A binder to the Suppressor of fused domain protein from a Gammaproteobacteria bacterium faced a mixed chemical problem. The site combined nonpolar side chains, which favor burial, with charges and exposed backbone groups, which need polar partners once water is displaced.

Target sequence: MKFSKFETGLYLYIANTFGTDANLQSHEYSDGYRSGNVLIGDKSDPIQVIFSFPQKSDDCYLMITDGDPEELAKEVAALQEYNENNTHLCKDHTVPTENRYLNNAGWYSYLITSPRISYSDFSPLHKIGDREIRFHLALPLTQQEREIKMNNGINSLIEQFAAKNRDTISFNQPHNKAKQAWTR

Starting minibinder, 63 residues: MTREELKARIREITKGSLSEEELEEVTSVLEEFAKNGNPDALPDEVSEERVMMLIKIAVELLN

Modelled complex:
């Protein structure tokens, strides 16, 4: 598998920005769309930054999660493919998922939103080579959360996230489990 | 850090596995990336193995 100069630069930027103990993987779908991941946090409580490699657009989609990167990397690459070949995915869009790994954990769609990361010098708009890349967070939503957004609008959903102090990292939402917080 | 210091650190991280020519190339890529975020010294195509090596070096140098 070969990487372009741009793809290498994007990977280096993500690894430098988020990775303190990188555990690197790359994935390729049948249509050539790719994703990568970087381990952040510590090995006893691993958190992954999973990101897409744009082919045509200047958008990169991220997940920040403790879920299985083998399963979720496919979804992140699929979001990039959808963005480039179907409909541009911007802030406040929702995208359904029928992936069983997600559905079994209670997730049925993604909210596309702006990443808010307080840990590092991350900027959601960053120049890599000649390209200025906009980073988007893909946040899994429950069916109830999607319904709130669709029926009552994005502001109602954000208010509920704030009121419930919604955990944005845990893939399995176990009770009373503490996670190192990234800005939600 | 001087270029010589960077080369010495890269040589240490890679445990002497790079030829002198490879070491110069890797050093130049990482120097340029640190300055402006664009690895202009990279070839137009990079093998996955080379990408993973560059990332490991970058993480160890910058952390």
């Amino acid at each position: 598998m070969k990487f372009s100069k741009f793809e290498t630069g994007l990977y280096l930027y993500i690894a430098n920005t988020f990775g303190t103990d990188a555990n690197l993987q790359s994935h390729e779908y049948s249509d050539g769309y790719r994703s990568g991941n970087v381990l952040i946090g510590d090995k006893s409580d691993p958190i992954q930054v999973i990101f897409s490699f744009p082919q045509k657009s200047d958008d990169c989609y991220l997940m920040i999660t403790d879920g299985d990167p083998e399963e979720l990397a496919k979804e992140v690459a699929a979001l990039q493919e959808y963005n480039e070949n179907n409909t541009h995915l911007c802030k406040d869009h929702t995208v359904p998922t029928e992936n069983r790994y997600l559905n079994n954990a209670g997730w049925y769609s993604y909210l596309i939103t702006s990443p808010r990361i307080s840990y590092s010098d991350f900027s959601p708009l960053h120049k890599i080579g000649d390209r200025e890349i906009r980073f988007h967070l893909a946040l899994p939503l429950t069916q109830q959360e999607r319904e709130i957004k669709m029926n009552n609008g994005i502001n109602s959903l954000i208010e509920q996230f704030a009121a419930k102090n919604r955990d944005t990292i845990s893939f399995n939402q176990p009770h009373n489990k503490a996670k190192q917080a990234w800005t939600r | 850090m001087t270029r010589e210091e960077l080369k010495a650190r890269i040589r240490e991280i890679t445990k002497g596995s790079l030829s002198e020519e490879e070491l110069e190339e890797v050093t130049s890529v990482l120097e340029e990336f640190a300055k402006n975020g664009n690895p202009d010294a990279l070839p137009d195509e990079v093998s996955e193995e080379r990408v993973m090596m560059l990332i490991k070096i970058a993480v160890e140098l910058l952390n």

All structures and outcomes described here were computed by structure prediction, and binding was never measured.

The binder's third helix lay against target Tyr11, Leu12, Ala15 and Leu24, while the preceding loop ran past target Phe3 and Lys5. Each variant was built from and compared with the reference, the best design up to that point.

## Variant 1: F33Y and L42D

Binder Phe33, in the second helix, rested against target Leu12 and Tyr13. Loop residue Leu42 touched target Lys5 and Thr8, and its backbone hydrogen-bonded to the lysine. Together, F33Y and L42D gave a predicted loss and were discarded. The binder could not be placed confidently; added polarity at two nonpolar contacts was a plausible cause.

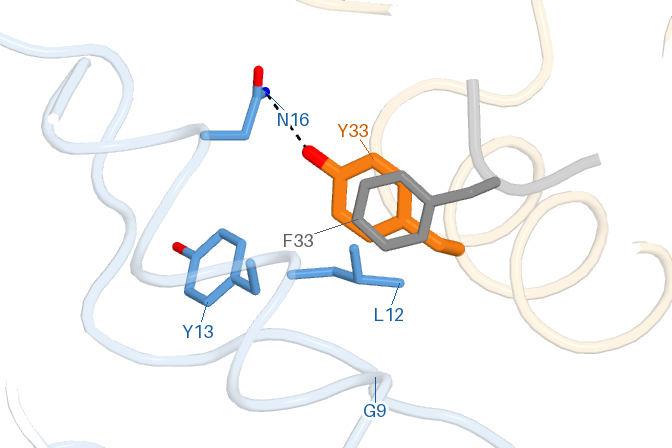
F33Y near target Leu12 and Tyr13, with the old side chain gray, the new one orange and target residues blue. Here and below, any dashes link polar atoms that lie close in one sampled model; a bond that most other predictions lack is treated as absent in the text.

## Variant 2: E31Q and M52A

E31Q changed a second-helix residue without persistent target contacts, and M52A shortened a third-helix methionine touching target Tyr11 and Leu24. The modelled interface improved, making this the reference. Binder Ala52 reached only target Leu24, and Gln31 found no lasting partner, so the contacts did not explain the gain.

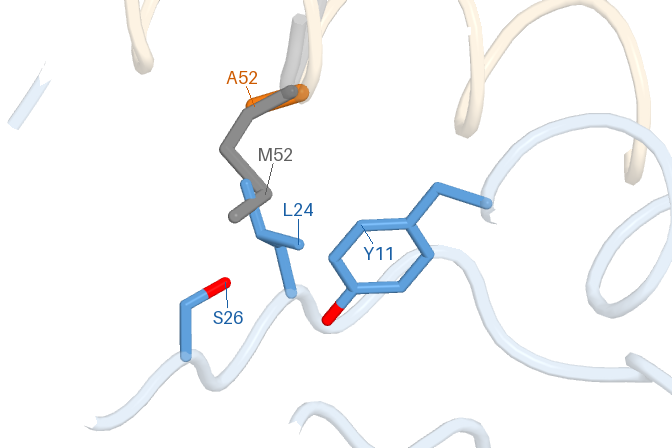
M52A beside target Tyr11, Leu24 and Ser26.

## Variant 3: L54R

L54R replaced a third-helix leucine that grazed target Thr8 and Leu12. Predicted binding was far weaker, and the leucine stayed. No reliable binding arrangement emerged. The leucine may have supported the binder's core, where a charge would be costly.

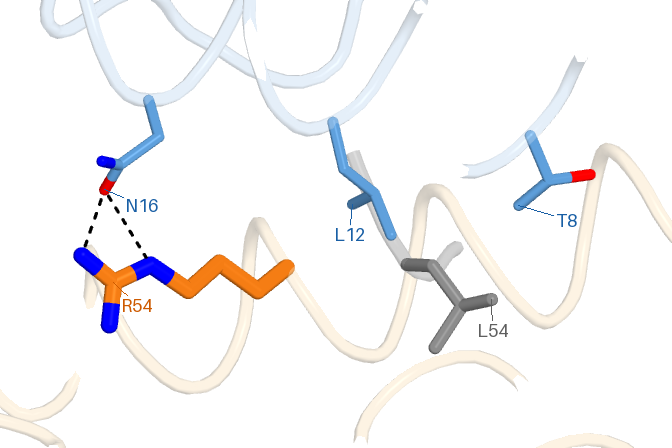
L54R near target Thr8, Leu12 and Asn16.

## Variant 4: A58R

One turn along, A58R enlarged an alanine in marginal contact with target Leu12 and Asn16. The predicted effect was negative, and the reference stood. Arginine only brushed Asn16, while binder Val51 and Val59 lost contact with target Thr8 and Ala15, respectively. Its bulk may have unseated the helix.

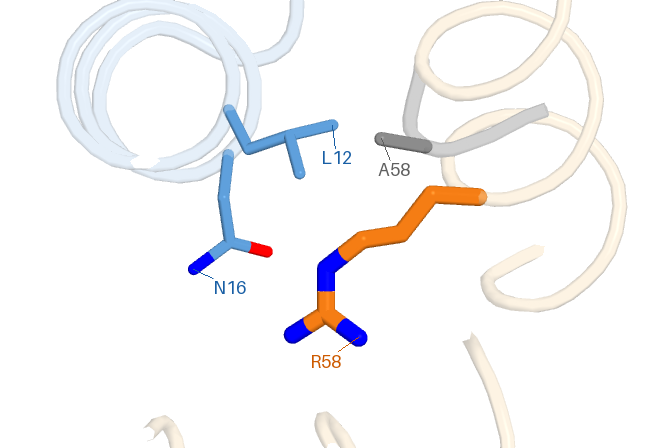
A58R opposite target Leu12 and Asn16.

## Variant 5: D40E

D40E added a methylene to a loop aspartate whose backbone hydrogen-bonded to target Lys5. Predicted affinity increased greatly, and the mutation was kept. That bond persisted. Elsewhere, binder Ile55 gained target Leu12 and Asp21, and binder Asn63 bonded to target Asn16, although binder Ala52 and Val59 lost some packing. These distant changes suggested a resettled interface without clearly explaining so large a gain.

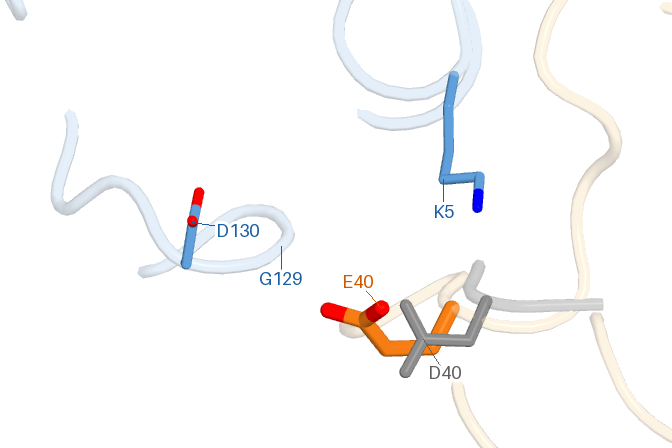
D40E near target Lys5, Gly129 and Asp130.

## Variant 6: G37S and V46P

In the binder's loop, Gly37 skirted target His126, Lys127 and Ile128, while Val46 touched target Thr8 and paired backbone to backbone with target Phe3. With G37S and V46P, the modelled interface deteriorated, and neither was retained. The binder sat differently, its Ser37 grazing target His126 and its Pro46 lacking persistent contacts. Proline has no amide hydrogen and probably disrupted the pairing, though serine may have contributed.

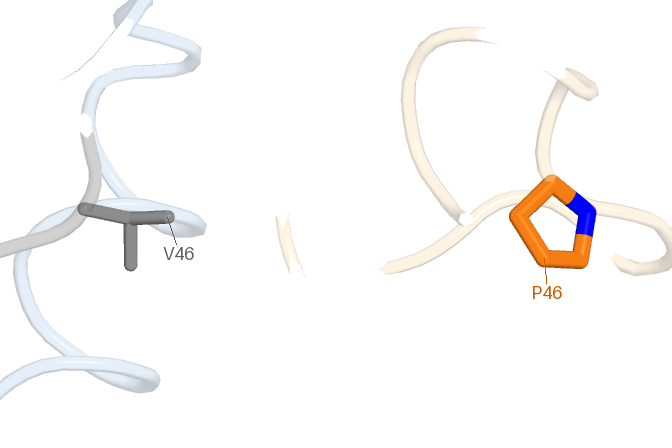
V46P, with the old binder superimposed on the new pose and no target residue close enough to draw.

## Variant 7: E48L and A52L

Binder Glu48, in the third helix, touched target Phe3 and hydrogen-bonded to target Ser26 and, through its backbone, Met1. Binder Ala52 scarcely reached target Leu24. Combining E48L and A52L produced a large predicted loss, leaving the reference unchanged. Binder Leu52 now pressed against Leu24, but the Ser26 bond disappeared, and binder Ile55 left target Asp21. Added nonpolar contact apparently did not compensate.

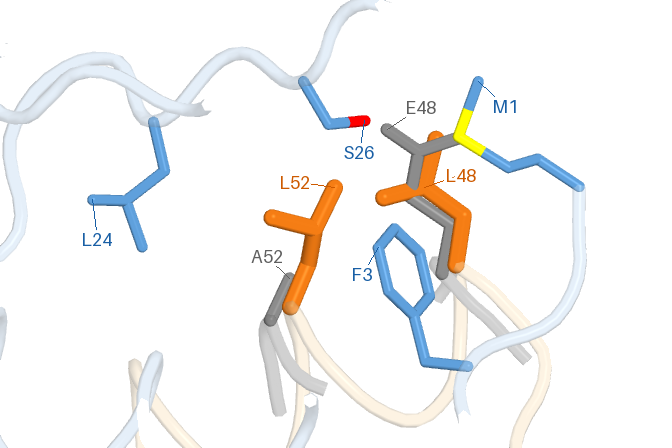
E48L and A52L with target Met1, Phe3, Leu24 and Ser26.

## Variant 8: I55M and L62F

I55M altered a third-helix residue set among target Tyr11, Leu12, Ala15, Asp21 and Leu24, and L62F one that brushed target Asn16. The predicted effect was positive, and both entered the reference. Binder Met55 kept those partners except Leu12, while Phe62 remained peripheral. Binder Glu48, Val59 and Asn63 gained packing against target Leu24, Ala15 and Gly19, respectively. Flexible methionine may have let the helix settle, but neither mutation was tested alone.

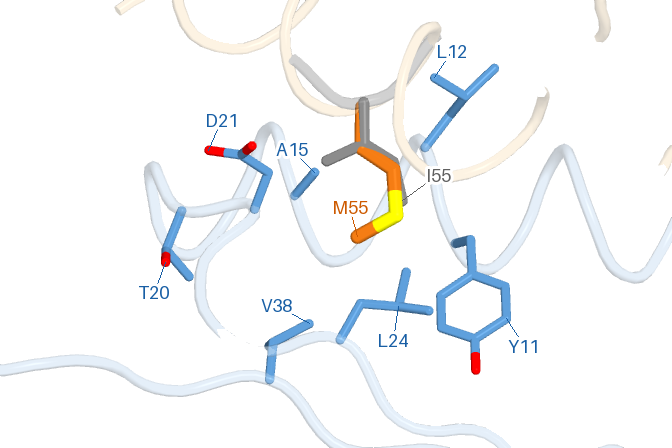
I55M among target Tyr11, Leu12, Ala15, Asp21 and Leu24.

## Variant 9: F33Y and L54E

Binder Phe33 now contacted target Leu12, Tyr13 and Asn16, and binder Leu54 still grazed target Thr8 and Leu12. Predicted affinity decreased sharply with F33Y and L54E, which were dropped. The binder's placement was uncertain. As with arginine, charge at position 54 may have disturbed the core, although tyrosine's share remained unknown.

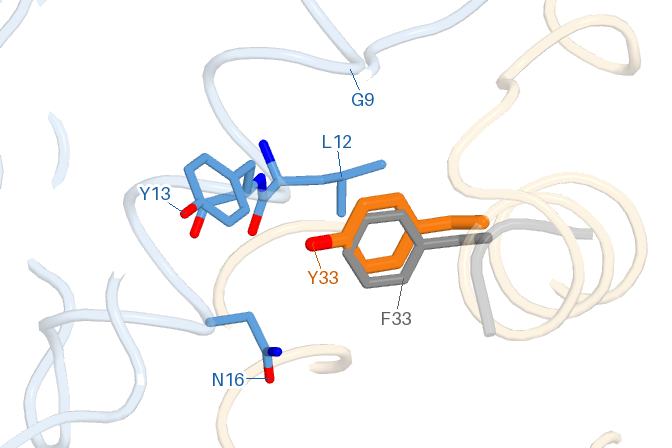
F33Y beside target Leu12, Tyr13 and Asn16.

## Variant 10: D44N and V59Y

D44N neutralized a loop aspartate salt-bridged to target Lys5, and V59Y enlarged a third-helix valine lying against target Ala15, Gly19 and Thr20. Predicted binding was weaker, so the reference held. The salt bridge vanished, binder Tyr59 exchanged target Ala15 for Asp21, and binder Asn63 lost its bonds to target Asn16. Either lost charge or added bulk could have been responsible.

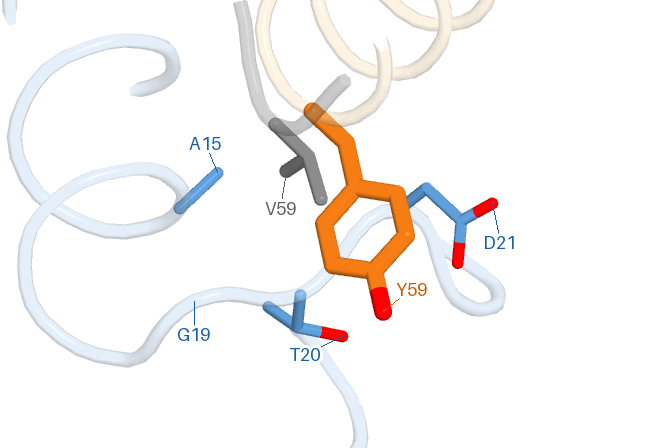
V59Y near target Ala15, Gly19, Thr20 and Asp21.

## Variant 11: N38D and F62M

Binder loop residue Asn38 leaned on target Gly129, while binder Phe62 lightly touched target Asn16. The modelled interface deteriorated markedly under N38D and F62M, and both were set aside. Methionine packed against Asn16, but aspartate hardly reached Gly129, and binder Leu42 and Asn63 each lost a hydrogen bond. Repulsion from target Asp130 was one possible cause.

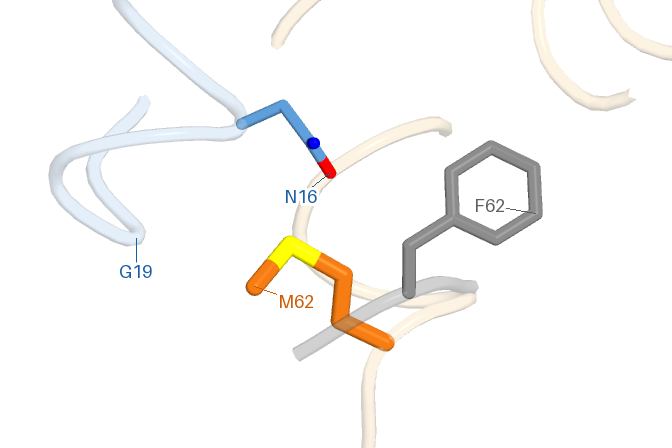
F62M beside target Asn16 and Gly19.

## Variant 12: P43Q and E45V

P43Q replaced a loop proline grazing target Lys5, and E45V a glutamate grazing target Lys2 and Phe3. A large predicted loss followed, and neither was kept. Glutamine stayed peripheral and valine packed against Lys2, but binder Val46 left target Thr8. The loop may have lost both rigidity and attraction to the lysines.

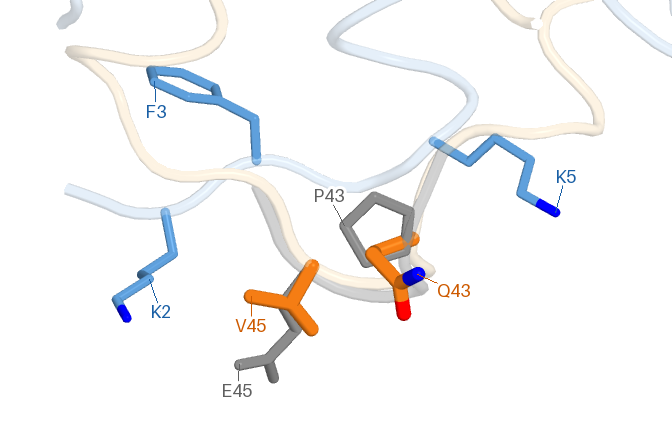
E45V and P43Q with target Lys2, Phe3 and Lys5.

## Variant 13: E45I

E45I changed only that glutamate, near target Lys2 and Phe3. Predicted affinity decreased, and glutamate remained. Isoleucine packed against Lys2, and binder Asn38 gained a bond to the target Gly129 backbone. As with valine, packing seemed a poor substitute for negative charge beside a lysine.

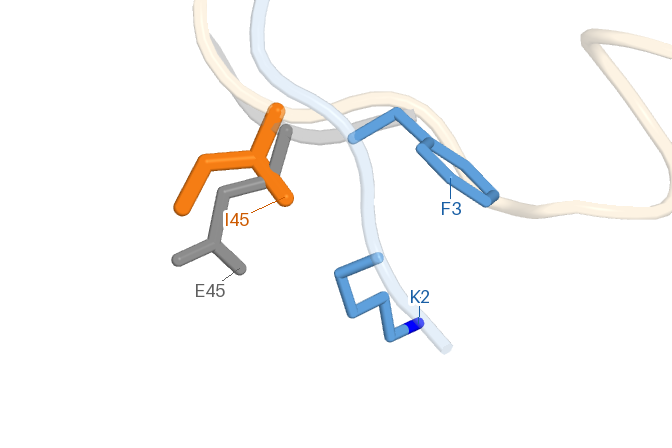
E45I next to target Lys2 and Phe3.

## Variant 14: V46W

V46W enlarged the loop valine that touched target Thr8 and paired with the target Phe3 backbone. The predicted effect was strongly negative, so valine stayed. Tryptophan preserved the backbone bond but lost Thr8, suggesting that its ring did not fit valine's space.

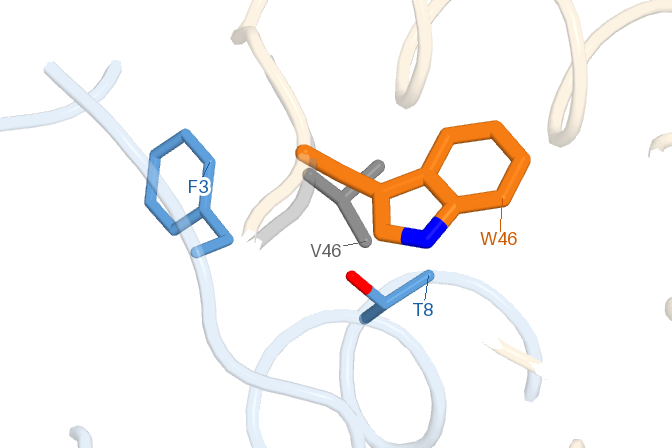
V46W near target Phe3 and Thr8.

## Variant 15: E48V

E48V removed the glutamate that touched target Phe3 and Leu24 and hydrogen-bonded to target Ser26. Predicted binding was much weaker, and the mutation was rejected. Valine retained only Phe3. Like leucine earlier, its side chain could not accept a hydrogen bond, pointing to the importance of the Ser26 interaction.

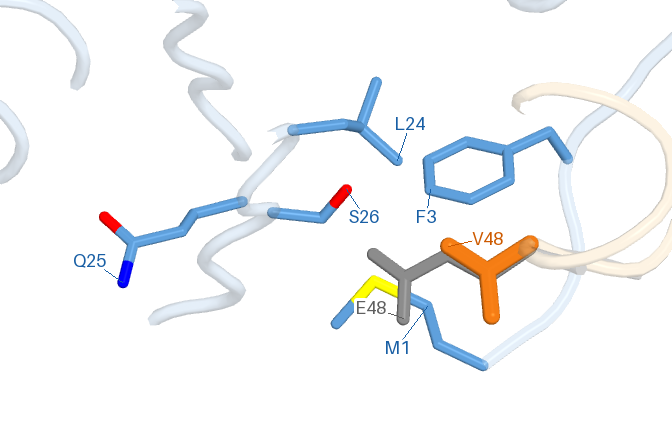
E48V with target Phe3, Leu24 and Ser26.

## The final design

Variant 8 was the best overall, a large predicted gain over the start. It carried E31Q, D40E, M52A, I55M and L62F, and its interface was modelled confidently.

Final sequence: MTREELKARIREITKGSLSEEELEEVTSVLQEFAKNGNPEALPDEVSEERVAMLMKIAVELFN

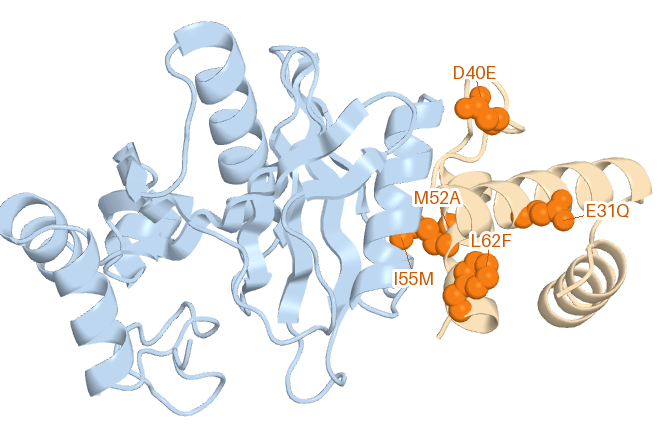
The final complex, with the target pale blue, the binder pale orange and side chains differing from the start as orange spheres.

The predictions favored nonpolar binder residues, Phe33, Val51, Met55 and Val59, along the target helix, with Leu42 and a compact Val46 against target Thr8. Polar anchors surrounded them: binder Glu48 to target Ser26, binder Asn63 to target Asn16, and binder backbone bonds from positions 40, 42 and 46 to target Lys5 and Phe3. They also favored an acidic binder loop, with Glu40, Asp44 and Glu45 near the target's lysines. They disfavored charge at binder position 54, large side chains at 46 and 58, and nonpolar replacements at 45 and 48. Tyrosine at 33 and proline at 46 were suspect, but appeared only alongside other mutations.